A phenylalanine juts from a helix of our target, the putative lichenan-specific phosphotransferase enzyme IIA component, offering its aromatic ring to an antibody Fv. Around it lie small alanines, larger hydrophobic side chains and a scattering of charges.

The target sequence: MIKMTEEMEMICFQLIANSGAAKSAYLEALELAKTGQKQAAQAKLDEAEECFVLAHQVHSELIQKEASGQQTPVSLLLMHAEDQMASVEVVQLLVRELMAVHQAK

The starting Fv: VH: QVQLQQSGPRLVRPSQTLSLTCAISGDSISRLDAIWNWIRQSPSRGLEWLGYTVYIDYWKNDYAVSVKSRITVNPDTSRNQFTLQLNSVTPEDTALYYCARIEVESGRPYWGQGTLVTVSS VL: QSALTQPASVSGSPGQSITISCTGTSSDVGLELYLSWYQQHPDKAPKVLLYYISFRPSGVSSRFSGSKSGNTASLTISGLQAEDQADYHCSSLGIGLRLVFGGGTKLTVL

Modelled complex:
Amino acid sequence: MIKMTEEMEMICFQLIANSGAAKSAYLEALELAKTGQKQAAQAKLDEAEECFVLAHQVHSELIQKEASGQQTPVSLLLMHAEDQMASVEVVQLLVRELMAVHQAK
Amino acid sequence: QVQLQQSGPRLVRPSQTLSLTCAISGDSISRLDAIWNWIRQSPSRGLEWLGYTVYIDYWKNDYAVSVKSRITVNPDTSRNQFTLQLNSVTPEDTALYYCARIEVESGRPYWGQGTLVTVSS
Amino acid sequence: QSALTQPASVSGSPGQSITISCTGTSSDVGLELYLSWYQQHPDKAPKVLLYYISFRPSGVSSRFSGSKSGNTASLTISGLQAEDQADYHCSSLGIGLRLVFGGGTKLTVL
Repeated sequence: MIKMTEEMEMICFQLIANSGAAKSAYLEALELAKTGQKQAAQAKLDEAEECFVLAHQVHSELIQKEASGQQTPVSLLLMHAEDQMASVEVVQLLVRELMAVHQAK
Repeated sequence: QVQLQQSGPRLVRPSQTLSLTCAISGDSISRLDAIWNWIRQSPSRGLEWLGYTVYIDYWKNDYAVSVKSRITVNPDTSRNQFTLQLNSVTPEDTALYYCARIEVESGRPYWGQGTLVTVSS
Repeated sequence: QSALTQPASVSGSPGQSITISCTGTSSDVGLELYLSWYQQHPDKAPKVLLYYISFRPSGVSSRFSGSKSGNTASLTISGLQAEDQADYHCSSLGIGLRLVFGGGTKLTVL
């Protein structure tokens, strides 16, 4: 098994952390919408979108390293980081849909 | 449901090694997204992070600069626990010691009950 | 240097709202988004009030809320009660997953 470089570890940690922050902000935006706090919900949603962009920027660093010919090791940390990114993409979609449902009430 | 239970001596003499154990129940110490920390608290220093161990396909350790030359944090997967060893202690190492779990994904913290360790002759 | 700055003390009367600040002192605080708040009564372990800046664990009163603006996070306690008298700590998860703590704030309920 090829060990990750410290640089790759940092990318994975940043991806996990930024994805987690985006997910938390999306869920808080949904809670605010559920309690009728429309302006606060939109502000939190905007914050969540900013965190989401940061997570994607970190993910792009990983993609660029692979495209440059660096060998990417298969590891549980990398797989965990990738599934956290996929998880927040699903949360974004669902939160947007659920907020639309609550606004239509 | 995750619980952290601390054990170890409460009195240590100067120049000796301080050894504490944190036993985990309700989850595995090998959980991929968990950071296992040692923290201490004293009136003069407040809450002070000492170091961690984390499983990220291998065990990674990191330590605070102030204690890096004297500290070791070790996981023990067979006993589902992790330990603190702090060498060459002085009375300035007298503090309330805590173990704590931080989830990387969520940032959610879980704390042990605390162990007051006195370093004196 | 990555440090979190809190006021040493704050006070308020029952029923009031108070806010405790936590300000980063360096741009390399890293993963500030993992900002947590703890309540600590004498001789007790810290109890988590908030994590992810504003997320409340089950069992924590909705009187506790959190926010962040720039490098400053805030814990707000509404409807202040006598049992809120305690020390309050902020923490963040920095670069390399290193945990960082503020100096703590003593809340006195008058």

Every structure and outcome here is computed rather than measured. Numbering runs sequentially along each chain, not by an antibody scheme. Binder residues are marked heavy or light, and unmarked ones belong to the target.

That phenylalanine is F13, and in the starting design, our first lead, heavy I56 and light L97 rest against it. The heavy chain also reaches E9 and the region from S75 to H80, while the light chain follows the helix from A17 to E28.

## Design 1: light S54→H

The predicted effect of light S54→H on binding, judged against the current lead, is neutral. This CDR-L2 serine hydrogen-bonds to E28. Histidine keeps the bond and also leans against the glutamate, but the added contact brings no apparent benefit, so serine stays.

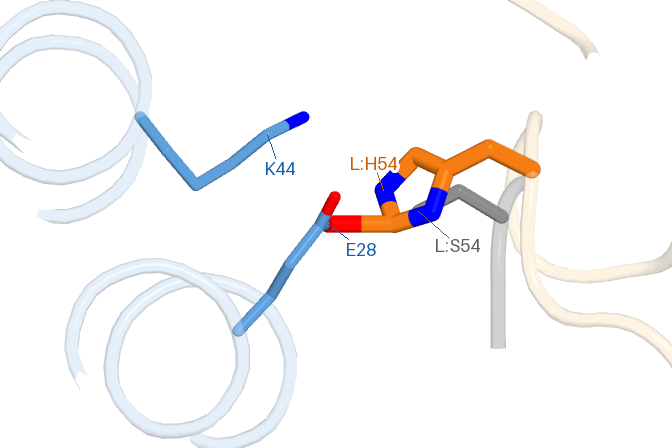
Light S54→H beside target E28 and K44, with the old side chain in gray, the new one in orange and target residues in blue. The close-ups each come from a single predicted structure, whose polar contacts are dashed; only those that persist from model to model count as bonds in the text.

## Design 2: light Y52→D

Modelled affinity after light Y52→D is about unchanged. The CDR-L2 tyrosine lies against A21 and S24, whereas aspartate finds no lasting partner. Elsewhere, heavy K60 gains a salt bridge to E6, which may offset the loss. The edit is not kept.

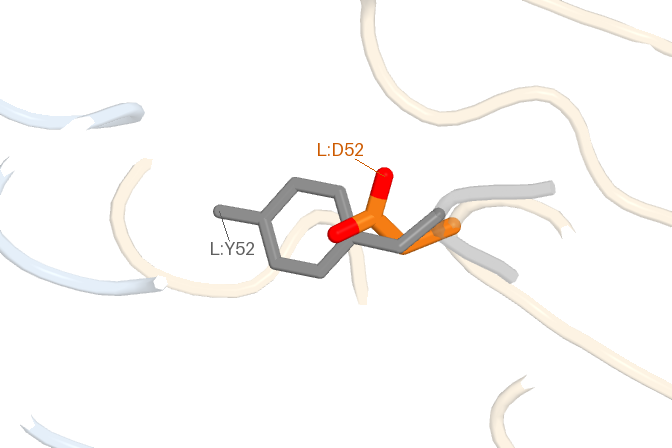
Light Y52→D, with the old binder laid onto the new pose and no target residue near enough to draw.

## Design 3: heavy L32→F and light L97→I

With heavy L32→F and light L97→I together, binding is expected to stay level with the current lead. In CDR-H1, phenylalanine retains leucine's contacts with L76 and H80 and adds L77. In CDR-L3, isoleucine still meets F13. However, heavy D57 loses touch with S75 and its hydrogen bond to the L76 backbone. Gains and losses may cancel, and neither edit goes forward.

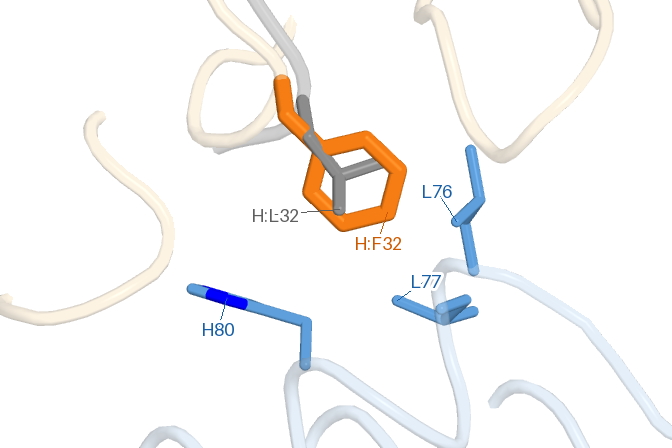
Heavy L32→F with target L76, L77 and H80.

## Design 4: light Y34→S and light I53→G

Pairing light Y34→S with light I53→G has a neutral effect on predicted binding. Shortening the CDR-L1 tyrosine removes its contact with A17, which heavy V104 picks up. Light position 53, in CDR-L2, has no stable contact in either form. Both larger side chains seem dispensable here, though the current lead retains them.

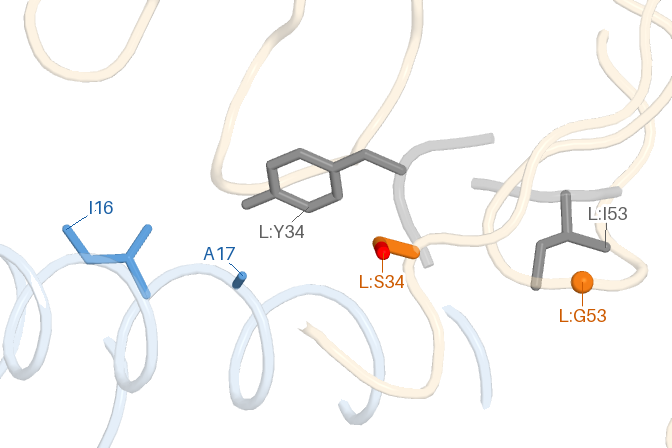
Light Y34→S and light I53→G with target I16 and A17.

## Design 5: heavy E105→R

Computed affinity after heavy E105→R is reduced. This CDR-H3 glutamate forms a salt bridge with K23, so arginine plausibly puts like charges together. The variant cannot be placed reliably on the target, which leaves that explanation tentative. The current lead stands.

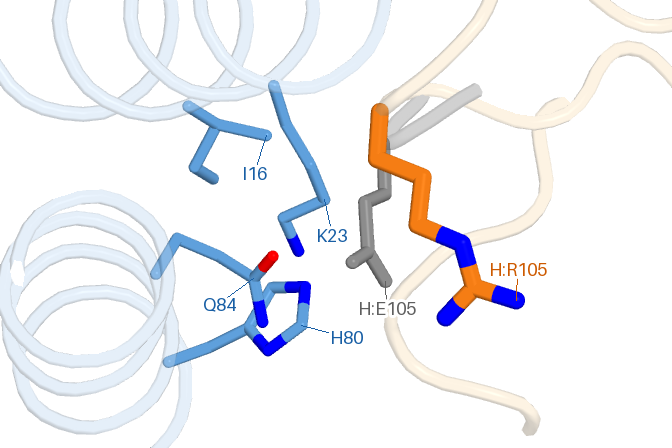
Heavy E105→R, laid onto the earlier design's pose, with target I16, K23, H80 and Q84.

## Design 6: heavy Y58→I

With heavy Y58→I, binding is expected to fall far below that of the current lead. The CDR-H2 tyrosine hydrogen-bonds to E9, something the shorter, nonpolar isoleucine side chain cannot do. Losing that bond is a likely cause, although the new pose is too uncertain to confirm it. Tyrosine stays.

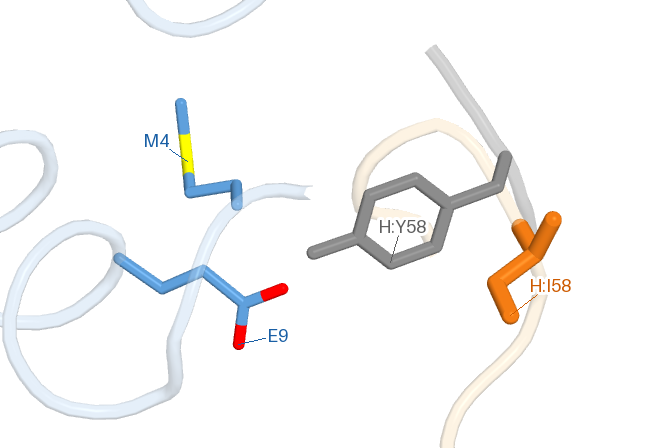
Heavy Y58→I with target M4 and E9.

## Design 7: light L33→V

The predicted effect of light L33→V on binding is a large improvement. Leucine at this CDR-L1 position touches A21, while valine touches both A17 and A21. Alanines leave a helix face fairly flat, and a compact side chain may let the loop settle against it.

Other contacts shift too. Heavy V104 takes over from light Y34 at A17, heavy D33 meets F13, and heavy E105 hydrogen-bonds to H80. This design becomes the current lead.

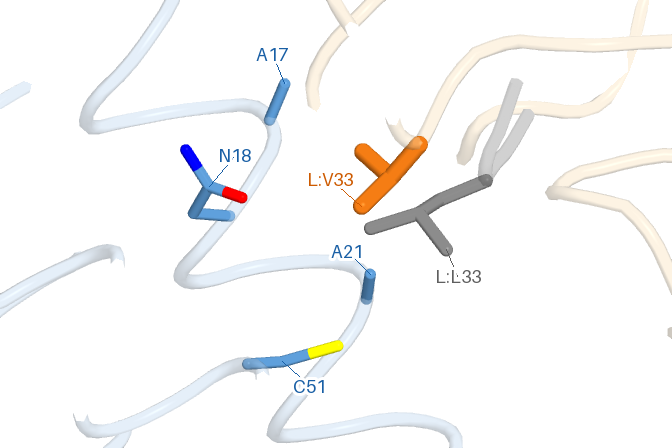
Light L33→V with target A17, N18, A21 and C51.

## Design 8: light G96→L

Modelled affinity after light G96→L is sharply reduced. The CDR-L3 glycine only grazes M10. Leucine makes fuller contact, and light Y52 picks up S24, but heavy D33 leaves F13. The hydrogen bonds from heavy E105 to H80 and from the light G30 backbone to Q14 also disappear. Extra bulk, or the loss of glycine's backbone freedom, may unseat the other loops. The edit is dropped.

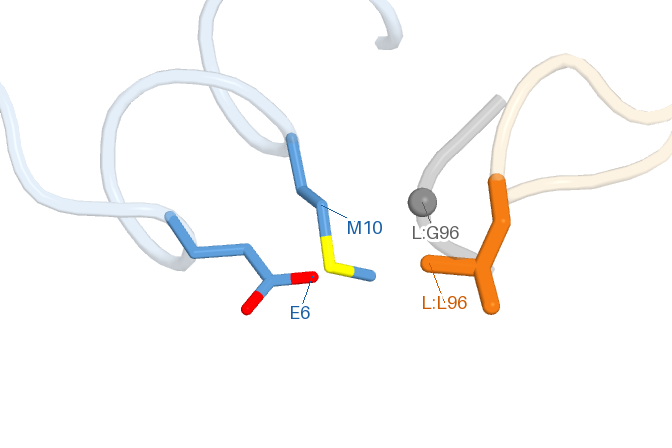
Light G96→L with target E6 and M10.

## Design 9: heavy I102→E

With heavy I102→E, binding is expected to increase over the current lead. Neither residue at this CDR-H3 position touches the target consistently, so the contacts do not explain the gain. Loop shape or overall charge might contribute. The edit is carried forward.

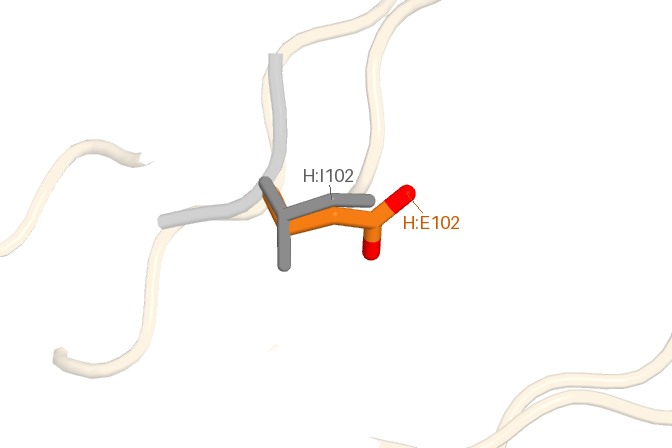
Heavy I102→E, with no target residue close enough to show.

## Design 10: light Y52→S

The effect of light Y52→S on predicted binding is a reduction. The ring now covers G20 and A21, and serine holds neither. Heavy E105 trades its bond to H80 for a salt bridge with K23, and light Y34 replaces light L31 against A17.

A broad ring suits a flat glycine and alanine patch, yet aspartate is tolerated here in the starting design. The ring's value may therefore depend on the surrounding interface or on what replaces it. Tyrosine remains.

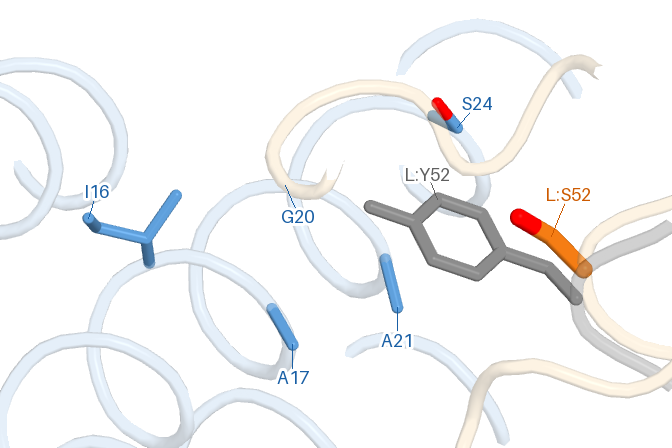
Light Y52→S with target I16, A17, G20, A21 and S24.

## Design 11: heavy D57→W

Computed affinity after heavy D57→W is lower. Like the CDR-H2 aspartate, tryptophan rests on L76 and hydrogen-bonds to its backbone, and it also reaches L77. Meanwhile, heavy L32 loses L76 and heavy E105 loses its bond to H80. Making room for the large ring may cost more than it returns, and aspartate stays.

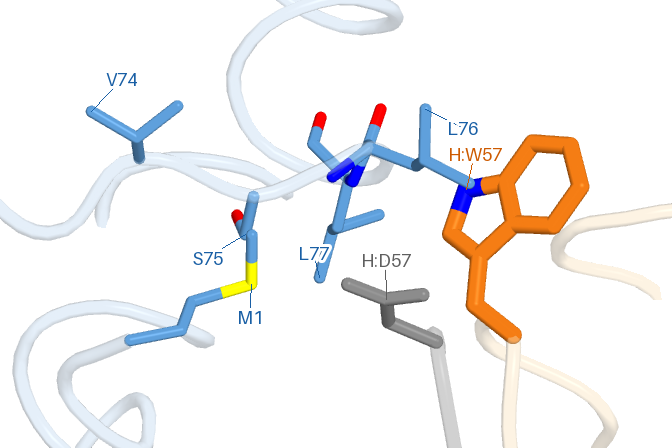
Heavy D57→W with target M1, V74, S75, L76 and L77.

## Design 12: heavy W36→N

With heavy W36→N, binding is expected to rise above that of the current lead. This CDR-H1 position has no persistent target contact before or after. Elsewhere, heavy E105 comes against I16 and light L31 leaves A17. The benefit is probably indirect, perhaps because removing a bulky side chain repositions the loops. This becomes the current lead.

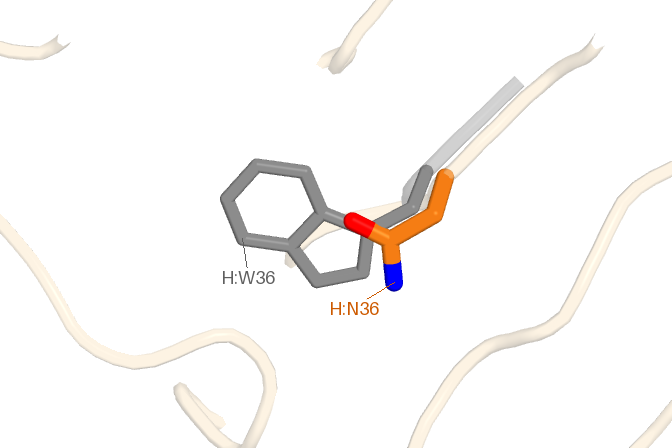
Heavy W36→N, with no target residue within drawing range.

## Design 13: heavy E105→S

The predicted effect of heavy E105→S on binding is neutral. By now the glutamate lies against I16 and Q84 and hydrogen-bonds to H80 and Q84. Serine merely brushes I16, G20 and Q84, while heavy D33 gains contact with H80. Despite its many partners, glutamate appears replaceable, suggesting that arginine's earlier penalty comes from its own charge or bulk. The current lead is unchanged.

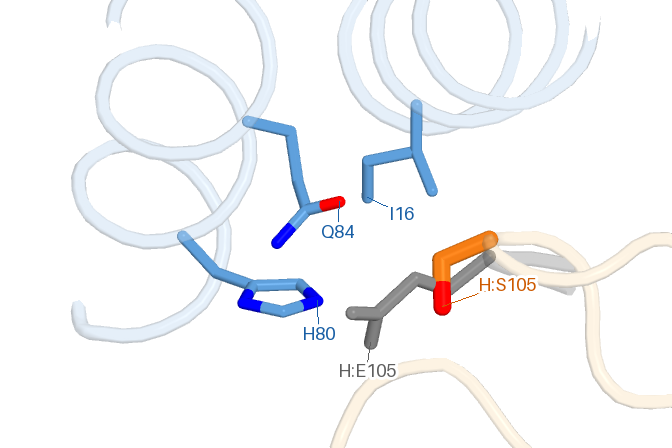
Heavy E105→S with target I16, H80 and Q84.

## Design 14: heavy R31→K and heavy E105→S

Modelled affinity after heavy R31→K plus heavy E105→S is improved. Serine again exchanges glutamate's interactions for glancing contacts, and heavy position 31, in CDR-H1, has no firm hold on the target as either residue. Light Y52 gains S24, and heavy D33 loses F13.

Because the serine edit alone is neutral on the same lead, lysine appears to make the difference, by itself or in combination. The contacts do not reveal how. Both edits go forward.

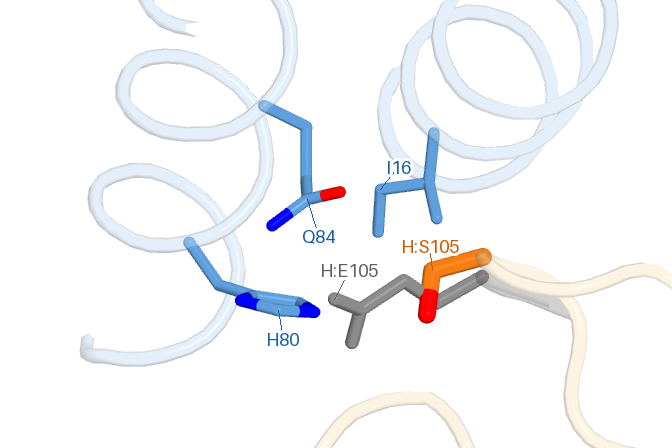
Heavy E105→S in the paired design, with target I16, H80 and Q84.

## Design 15: heavy V104→F

With heavy V104→F, binding is expected to drop steeply from the current lead. This CDR-H3 valine nestles among F13, I16 and A17, whereas phenylalanine keeps only F13. Heavy I35 gains contact with F13 and heavy K60 with E9, but light Y52 loses S24. The ring is probably too large for valine's niche, and the edit is set aside.

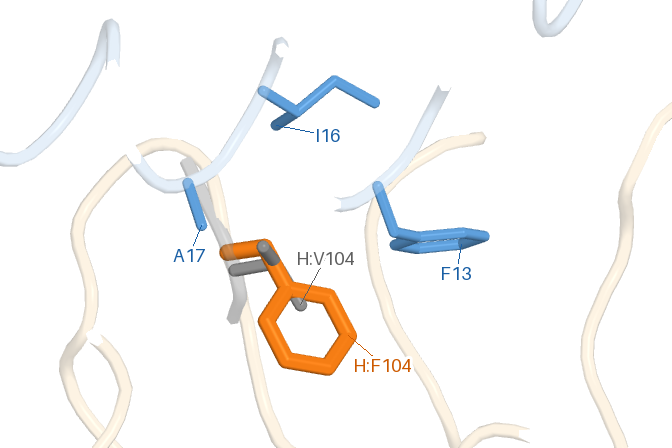
Heavy V104→F with target F13, I16 and A17.

## Design 16: heavy V104→W

The predicted effect of heavy V104→W on binding is a large reduction. Tryptophan retains F13 and I16 but not A17. Heavy I56 loses F13, light Y52 loses S24, and the hydrogen bond from heavy Y58 to E9 breaks. New contacts, from heavy D33 to H80, heavy K60 to E9 and light Y34 to F13, apparently cannot compensate. Bulk again seems to disturb the fit, so valine stays.

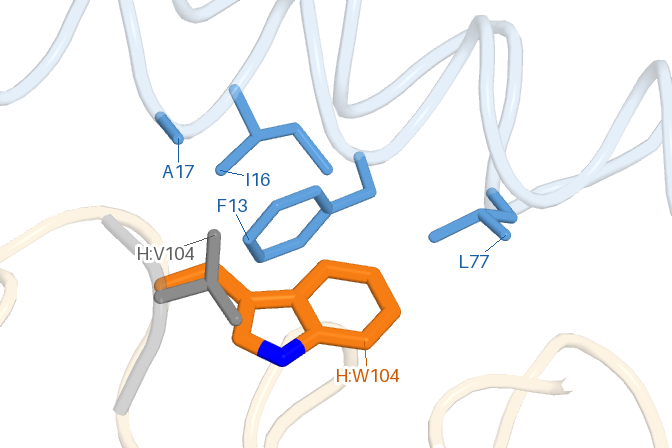
Heavy V104→W with target F13, I16, A17 and L77.

## What this target wants

The best of the series is design 14, predicted to bind far better than the start. It carries light L33→V along with heavy R31→K, heavy W36→N, heavy I102→E and heavy E105→S.

Its sequence: VH: QVQLQQSGPRLVRPSQTLSLTCAISGDSISKLDAINNWIRQSPSRGLEWLGYTVYIDYWKNDYAVSVKSRITVNPDTSRNQFTLQLNSVTPEDTALYYCAREEVSSGRPYWGQGTLVTVSS VL: QSALTQPASVSGSPGQSITISCTGTSSDVGLEVYLSWYQQHPDKAPKVLLYYISFRPSGVSSRFSGSKSGNTASLTISGLQAEDQADYHCSSLGIGLRLVFGGGTKLTVL

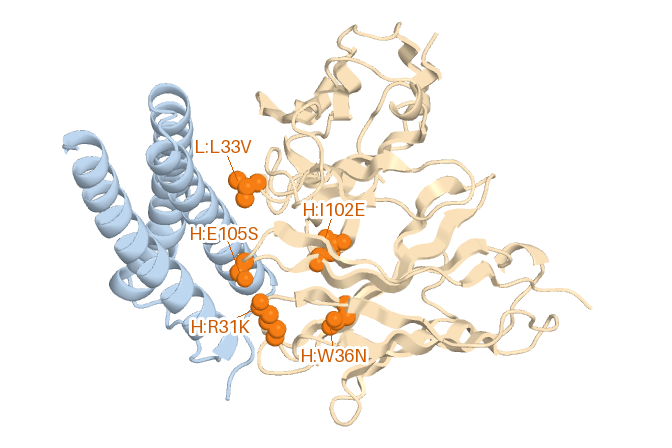
The whole final complex, with the target in pale blue, the binder in pale orange and side chains that differ from the start as orange spheres.

The predictions favor compact hydrophobic side chains against the helix face running from F13 to A21, especially valines at heavy 104 and light 33. Heavy I56, light L31 and light L97 complete the aliphatic surround of F13. Farther along, the rings of light Y52 and light F55 cover the stretch from G20 to E28, while heavy L32 meets L76 and H80 on another helix.

Around this core, the favored design supplies polar partners. Heavy Y58 hydrogen-bonds to E9, heavy K60 pairs with E6 and E9, heavy D57 bonds to the L76 backbone, heavy D33 to H80, and the light G30 backbone to Q14. The predictions also favor heavy E102, heavy N36 and, alongside heavy S105, heavy K31, none of which grips the target directly.

They argue against large rings at heavy 104 or heavy 57, leucine in place of light G96, arginine at heavy 105, and giving up heavy Y58 or, in the later interface, light Y52. On this surface, a larger side chain that gains a contact of its own often costs other loops theirs.